The binder covered a surface of HisH, a subunit of bacterial imidazole glycerol phosphate synthase, that was made largely of loops, several of them rich in glycine, together with short stretches of strand and helix. Every structure and binding effect described here was computed, not measured.

Target sequence: MIAIVDYGMGNLRSVANAFEGLGANAVLTRDKDAIERADAIVLPGVGAFGKCIENLRKLDLFDLIKDLLNRDKLYLGICLGMQILFDSSEEAPGVAGMGFIGGRVPRFAGGVKIPHMGWNTVDIVKPHPIFEGVENGSYFYFVHSFYCEPEEDGVTATRTTYGTEFASSVQKGNVFACQFHPEKSQKIGLKLLSNFIRLSTRASDSKNAPTA

Starting minibinder, 64 residues: MKIYDVIDAMVDLFKELLEDGNEEADEAFDEHVDLVDALQRDPAHREEHERKLRRFARRFLASL

A model of the two together, with the target as the first chain:
């Protein structure tokens, strides 16, 4: 079972529909026991960084998710779900992220149209099973005004250029997150989500495997 | 108003509504993405795609 974290904002229906269309056992939930027991969690998000953190704290989910990340829970972050993994964002000065990945989330500088909106390529710089059948240079849908800037070496999975080169996705252990929206990226986005579902099935099998 | 100004304004509106958990905005945002993709992939019919986007924007705003 995949838990899609329902913290009261974002494109929850769109994300849930994508997983359902792929035949996944995915549930929108804010129940802490369900989230903790899930084979994988998905944290979607559209909206403001500060509001996301505020909602997670009000629902008493912030510390739970941070603990699950530190326990290497299988995780997919989408847009805001990537950004909150970092230390801070220029979108909400003084509001701390989860600090799972060292770095910050600055705003795009002048010289480009803000927000970055539309289809753009990803350069895969670190192999991962989530990219099976996803060719280097594939197009994904982006809609964001702030971008992630990791200070940690080795976490960048893909790079994208929009005025500047930035980390369009990251991976650290079983934690994967992307700035783009696979649920809005048609065939290639569904391929990525299908690969994540396959990873969650393998996690479930490991939990149910005979003890050695 | 130029078409990309309309597109940007609609994205800002969708993000605001989605921040409040509006499910109708979620579905509308998906349709908007598809309409923008069609405009970008089919420049030979640019005027038709622009009219569809403006009609979509007017219809959605009227539904609020």
């Amino acid at each position: 079972m995949i838990a899609i974290v329902d913290y009261g904002m974002g494109n929850l229906r769109s994300v849930a529909n994508a997983f359902e269309g792929l035949g996944a056992n995915a549930v929108l939930t804010r129940d802490k026991d369900a989230i903790e027991r899930a084979d994988a969690i998905v944290l979607p998000g559209v909206g403001a960084f500060g509001k996301c953190i505020e909602n997670l704290r009000k629902l008493d989910l912030f510390d739970l998710i941070k603990d699950l990340l530190n326990r290497d829970k299988l995780y997919l972050g989408i847009c805001l779900g990537m950004q909150i993994l970092f230390d801070s964002s220029e979108e909400a000065p003084g509001v701390a992220g989860m600090g799972f990945i060292g770095g910050r989330v600055p705003r795009f500088a002048g010289g480009v149209k803000i927000p970055h909106m539309g289809w753009n390529t990803v350069d895969i710089v670190k192999p991962h099973p989530i990219f099976e059948g996803v060719e280097n240079g594939s197009y994904f849908y982006f809609v964001h005004s702030f971008y992630c800037e990791p200070e940690e070496d080795g976490v960048t999975a893909t790079r994208t250029t929009y005025g500047t080169e930035f980390a369009s996705s990251v991976q650290k252990g079983n934690v994967f997150a992307c700035q783009f929206h696979p649920e809005k990226s048609q065939k290639i986005g569904l391929k990525l989500l299908s690969n994540f579902i396959r990873l969650s099935t393998r996690a479930s099998d490991s939990k149910n495997a005979p003890t050695a | 108003m130029k078409i990309y100004d309309v597109i940007d304004a609609m994205v800002d509106l969708f993000k605001e509504l989605l921040e409040d958990g509006n499910e109708e905005a979620d579905e509308a945002f998906d349709e908007h993405v598809d309409l923008v993709d069609a405009l970008q992939r089919d420049p030979a019919h640019r005027e038709e795609h622009e009219r569809k986007l403006r009609r979509f924007a007017r219809r959605f705003l009227a539904s609020l």

Each round mutated the binder ranked best so far, called the incumbent, and compared the variant with it. Mutations were carried forward only when the variant ranked higher.

## Round 1: L18M and D26E

L18M put a flexible methionine in helix 1, and D26E lengthened an acidic side chain in helix 2. The starting design could not be placed reliably on HisH, so the original contacts were unknown. The variant was predicted to be affinity-lowering. Its placement was also uncertain, and neither mutation could be blamed alone.

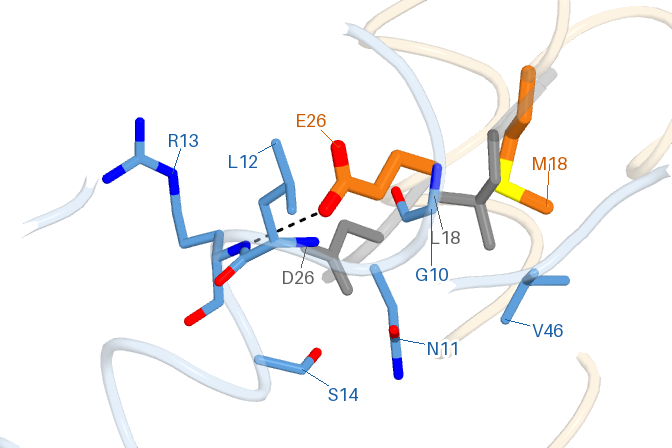
Binder mutations L18M and D26E near target G10, N11, R13, S14 and V46, with old side chains gray, new ones orange and target residues blue. Only one of the repeated predictions is pictured each time, with dashes for its possible hydrogen bonds; the text counts only contacts that most of the models share.

## Round 2: D37P

D37P replaced a helix 2 aspartate, whose partners were likewise unknown, with proline. The variant was modelled as a worse binder than the incumbent. There was no dependable structure to inspect, but proline lacks a backbone amide hydrogen and may have disturbed the helix.

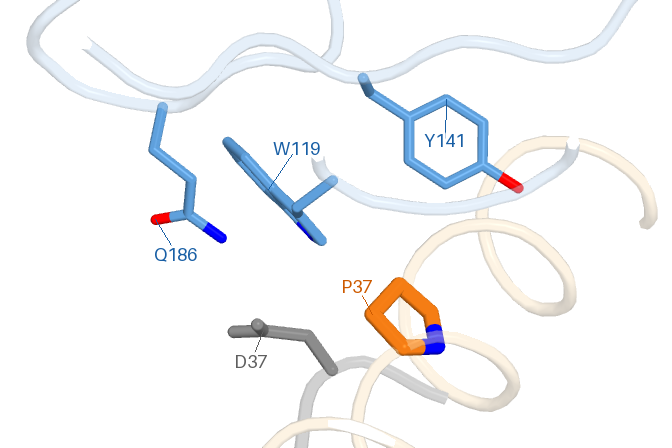
Binder mutation D37P with target W119, Y141 and Q186.

## Round 3: D12E

D12E added a methylene to a helix 1 aspartate of undetermined contacts, keeping its charge. The mutation was a predicted gain for binding and was carried forward. The binder now had a well-defined position on HisH, although E12 only grazed target P115. That contact hardly explained the gain; glutamate's greater preference for helices may have contributed.

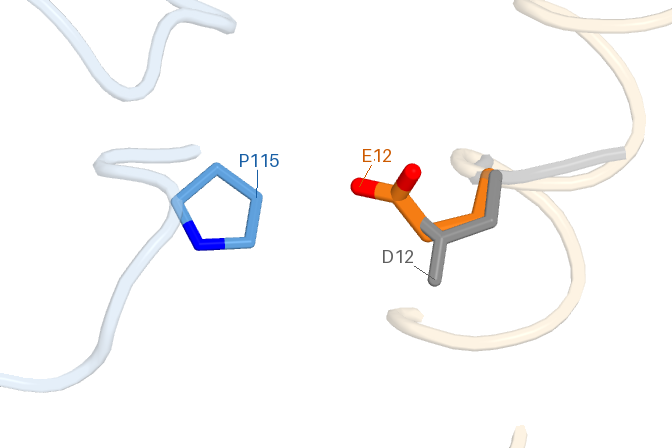
Binder mutation D12E beside target P115.

## Round 4: I7W and E12D

In helix 1, I7W enlarged a residue that rested against target M117, while E12D restored aspartate near target P115. Together they weakened predicted binding, and the placement became uncertain again. Undoing the previous gain could have been enough, so the tryptophan could not be judged separately.

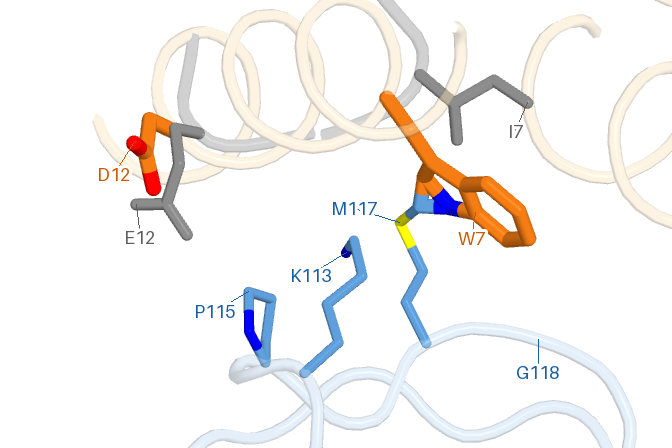
Binder mutations I7W and E12D with target K113, P115, M117 and G118.

## Round 5: R41L

R41L exchanged a helix 2 arginine, in glancing contact with target W119, for leucine. Computed binding worsened sharply, and no reliable arrangement of the complex emerged. So light a contact did not account for the loss. Arginine's charge, or its suitability for a position near solvent, may have mattered more.

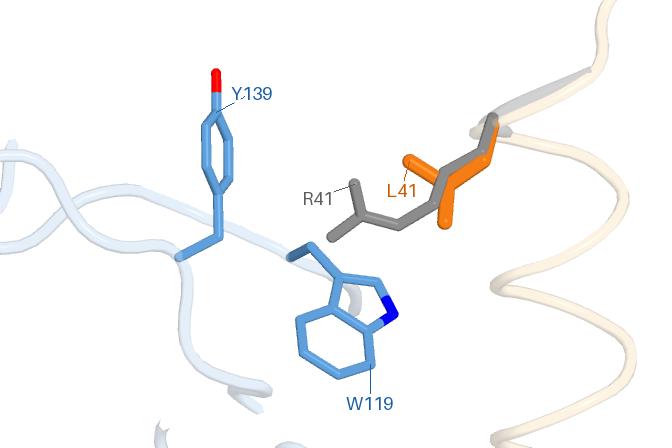
Binder mutation R41L, overlaid on the earlier design's pose, with target W119 and Y139.

## Round 6: D26E

D26E now came alone. In the incumbent, D26 lay against target N11 and R13 and hydrogen-bonded to the backbone of R13 and S14. The prediction classed the variant as affinity-lowering and left its position unresolved. A short carboxylate suits the exposed backbone amides at the start of a helix, and glutamate probably reached too far to keep that geometry.

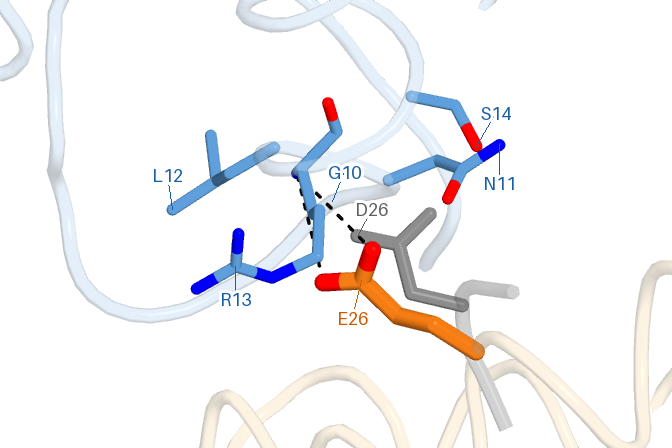
Binder mutation D26E with target G10, N11, L12, R13 and S14.

## Round 7: K15S

K15S replaced a helix 1 lysine that leaned on target V46 with a small, neutral serine. The variant was expected to bind HisH less well than the incumbent. Its contacts could not be assigned, but losing lysine's reach, its positive charge or both was a plausible cause.

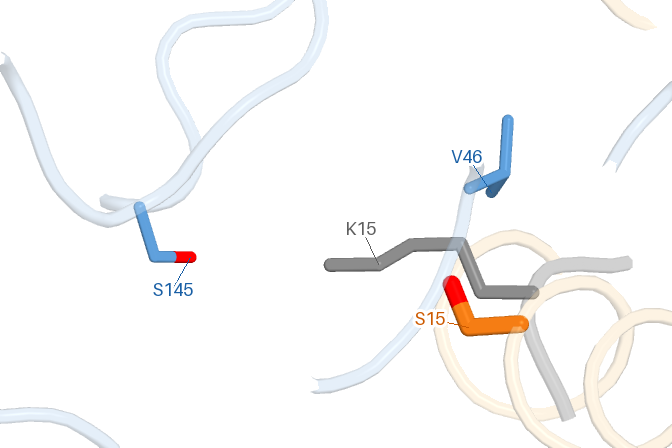
Binder mutation K15S with target V46 and S145.

## Round 8: D34N

D34N turned a helix 2 carboxylate, hydrogen-bonded to target Q186, into an amide. The mutation was computed to be binding-neutral, so the incumbent stayed. Binder N34 only brushed Q186, while binder D37 picked up a hydrogen bond to it. The neighbor may have compensated for the lost bond.

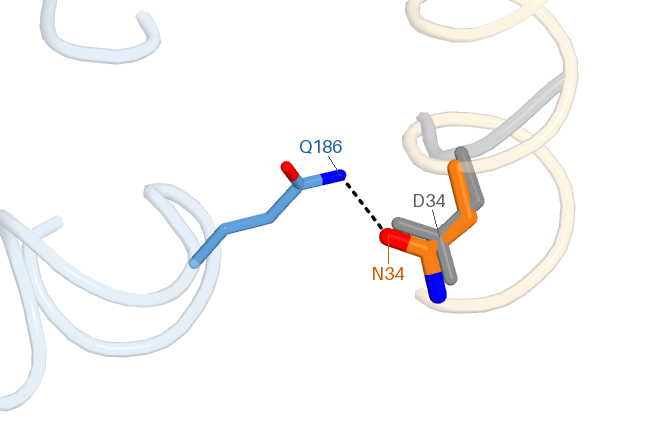
Binder mutation D34N beside target Q186.

## Round 9: Y4W and D20N

In helix 1, Y4W enlarged an aromatic residue that just reached target K113, and D20N neutralized an aspartate that formed a salt bridge with target K51. The pair strengthened predicted binding, and both entered the incumbent.

W4 lay against target K113 and hydrogen-bonded to the backbone of P115, whereas N20 merely skimmed target G8. Binder V11 and H32 gained packing against target P115 and M117, respectively. Binder D26 lost its bond to the target R13 backbone, and binder V33 and D37 lost packing against target K184 and W119. Tryptophan's broad ring and hydrogen-bond donor offered a plausible reason for the gain, but neither mutation was tested alone.

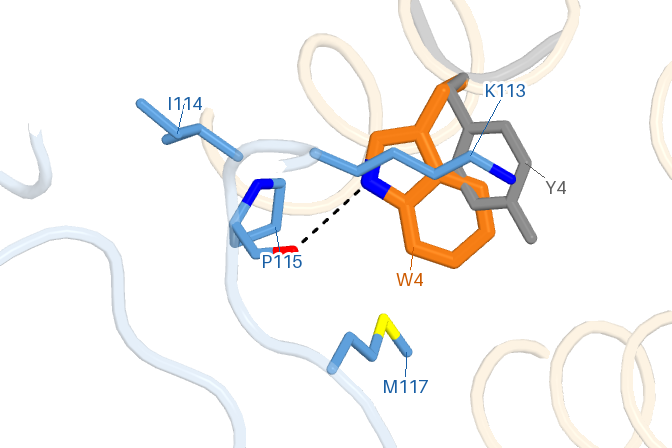
Binder mutation Y4W, with the old binder overlaid on the new pose, near target K113, I114, P115 and M117.

## Round 10: D26Y

D26Y put an aromatic ring where the binder's aspartate touched target N11 and hydrogen-bonded to the backbone of S14. Modelled binding worsened greatly, and the variant had no trustworthy placement. Together with the glutamate result, this suggested a site that called for a compact hydrogen-bond acceptor.

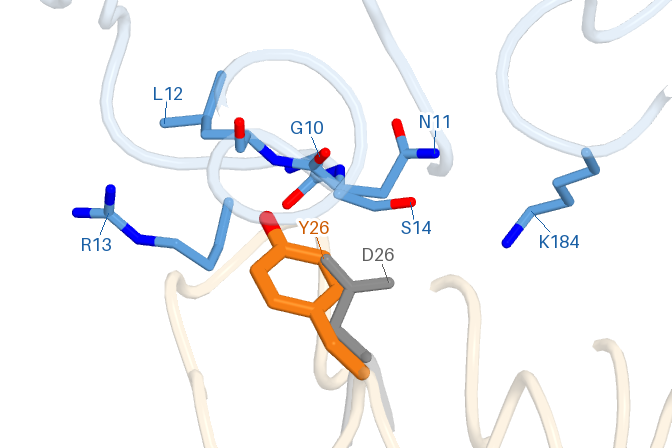
Binder mutation D26Y, overlaid on the earlier design's pose, with target N11, R13, S14 and K184.

## Round 11: K15E

K15E reversed the charge of the binder's lysine, which by now lay along target G47 and formed a salt bridge with target E91. The variant was predicted to be strongly affinity-lowering. Its bound geometry was uncertain, but replacing an attraction to E91 with repulsion between carboxylates was a likely cause.

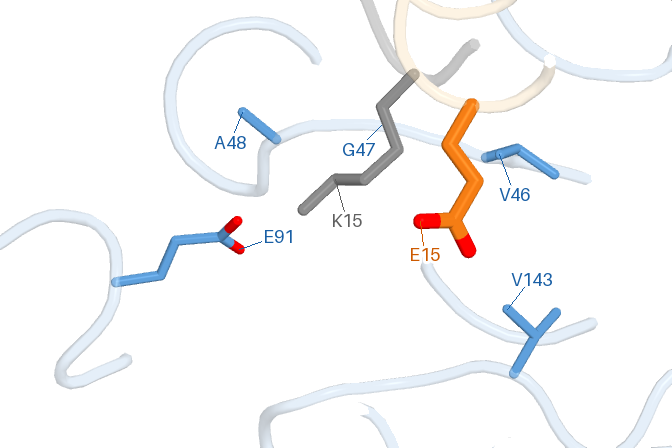
Binder mutation K15E with target V46, G47, A48, E91 and V143.

## Round 12: E19S

E19S shortened a helix 1 glutamate that contacted target M9, G47, A48 and K51 and hydrogen-bonded to the A48 backbone. The variant was modelled as a far better binder than the incumbent and replaced it.

S19 kept the backbone bond and the contact with target K51. Elsewhere, binder D8 gained packing against target I114, and binder H32 lost its packing on target M117. Serine may have fitted this loop with less crowding, and with less flexibility to give up on binding.

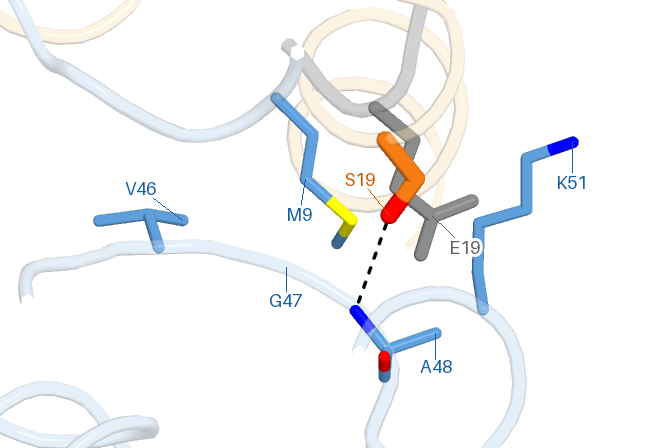
Binder mutation E19S with target M9, V46, G47, A48 and K51.

## Round 13: K15H

K15H substituted histidine for the binder lysine that touched target G47 and paired with E91. The mutation was a large predicted loss for binding.

H15 nevertheless contacted target G47 and A48 and hydrogen-bonded to E91 and the A48 backbone. Binder D26 gained bonds to the backbone of target L12 and R13 but lost one to S14, and binder D37 settled against target W119. Meanwhile, binder W4 lost its bond to target P115, and binder D8 its packing on target I114. The new contacts apparently could not replace a long, positively charged side chain, which serine and glutamate had also failed to supply.

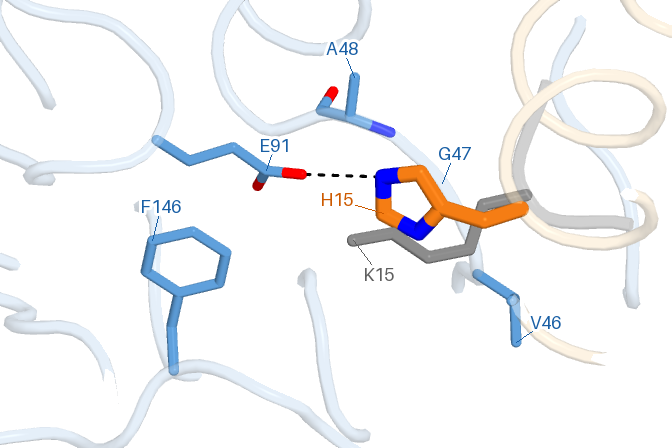
Binder mutation K15H with target V46, G47, A48, E91 and F146.

## Round 14: S19A and D26H

S19A removed the hydroxyl from a binder residue that touched target K51 and bonded to the A48 backbone. D26H replaced the aspartate that lay against target N11 and bonded to both backbone and side chain of S14. The combination greatly weakened computed binding.

A19 contacted target M9 and K51, and H26 still touched target N11, but the hydrogen bonds at both positions were gone. Binder F29 also lost packing on target V46, and binder D30 its bond to target S14, although binder H32 regained target M117. Lost polar contacts probably mattered, but the cost could not be divided between the mutations.

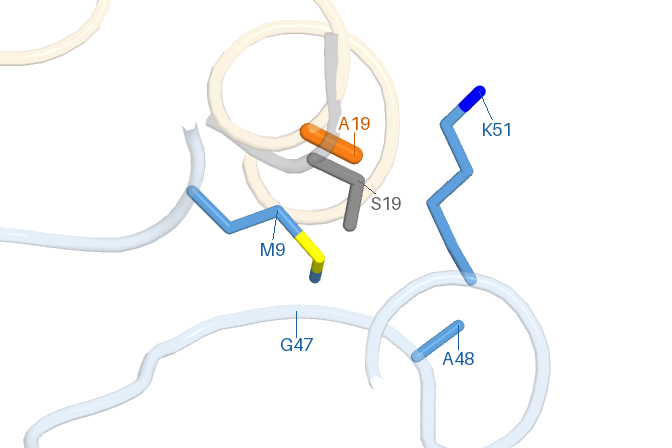
Binder mutation S19A with target M9, G47, A48 and K51.

## Round 15: D8V

D8V placed a branched hydrophobic residue in helix 1, where aspartate rested against target I114 and P115. Predicted binding worsened steeply. V8 retained only the P115 contact. Binder W4 lost its bond to target P115, and binder V11 its packing on target P115 and V143, though binder D26 regained a bond to the target R13 backbone. Valine's branching close to the backbone may have unsettled how this stretch of helix sat on HisH.

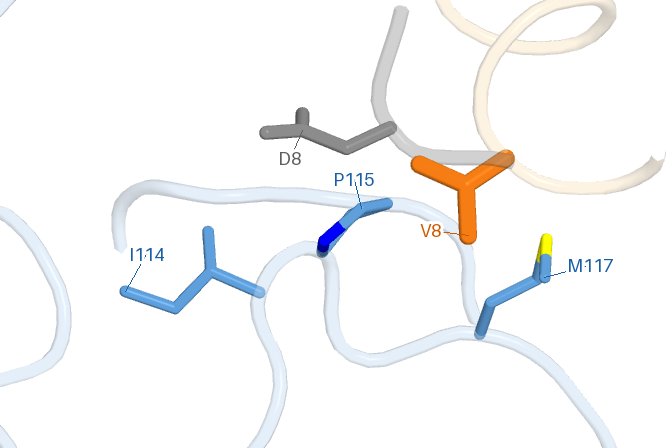
Binder mutation D8V with target I114, P115 and M117.

## Round 16: Q40R

Q40R replaced a helix 2 glutamine, hydrogen-bonded to the backbone of target M117, with a longer, charged arginine. The variant was computed to be strongly affinity-lowering. R40 still bonded to that backbone, so the contacts did not explain the result. Extra bulk or a partly buried charge may have been costly.

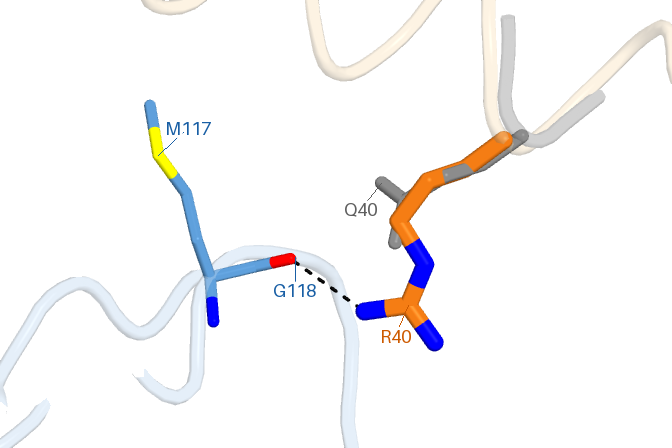
Binder mutation Q40R with target M117 and G118.

## The final design and what the target favored

The best design was the round 12 variant, carrying Y4W, D12E, E19S and D20N. It was predicted to bind far better than the start, with a confidently modelled interface.

Final sequence: MKIWDVIDAMVELFKELLSNGNEEADEAFDEHVDLVDALQRDPAHREEHERKLRRFARRFLASL

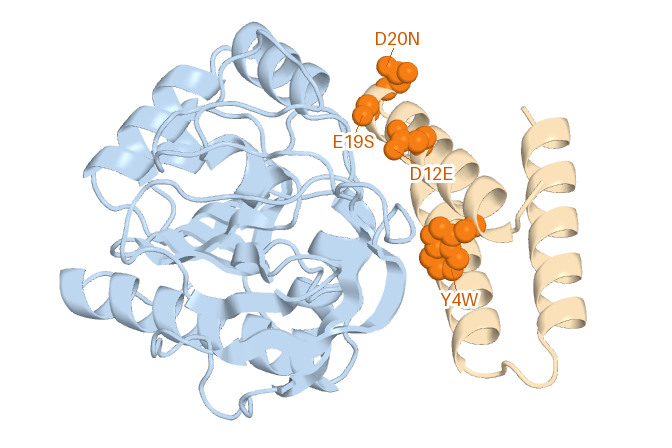
The whole final complex, with the target pale blue, the binder pale orange and side chains that differ from the start as orange spheres.

Along binder helix 1, the predictions favored a long cation, K15, within reach of target E91, and a small polar residue, S19, at the target A48 backbone. They preferred aspartate to valine at binder position 8 and glutamate to aspartate at 12. Binder W4 supplied a broad ring against target K113 and a bond to the P115 backbone, though its benefit was seen only together with D20N.

Along helix 2, they favored the short carboxylate of D26 at target N11 and S14, the neutral amide of Q40 at the target M117 backbone, and arginine over leucine at position 41. Binder D30 paired with target K184, and binder D37 bonded to target W119. Hydrophobic binder residues V11, L18, F29, V33 and V36 covered a patch including target V46, P115, M117, Y141 and V143, although none was mutated alone.

The predictions argued against enlarging binder D26, shortening K15 or removing its positive charge, and putting proline at position 37 or arginine at 40. Overall, they favored a hydrophobic center bordered by polar side chains whose length and charge matched their partners on the target.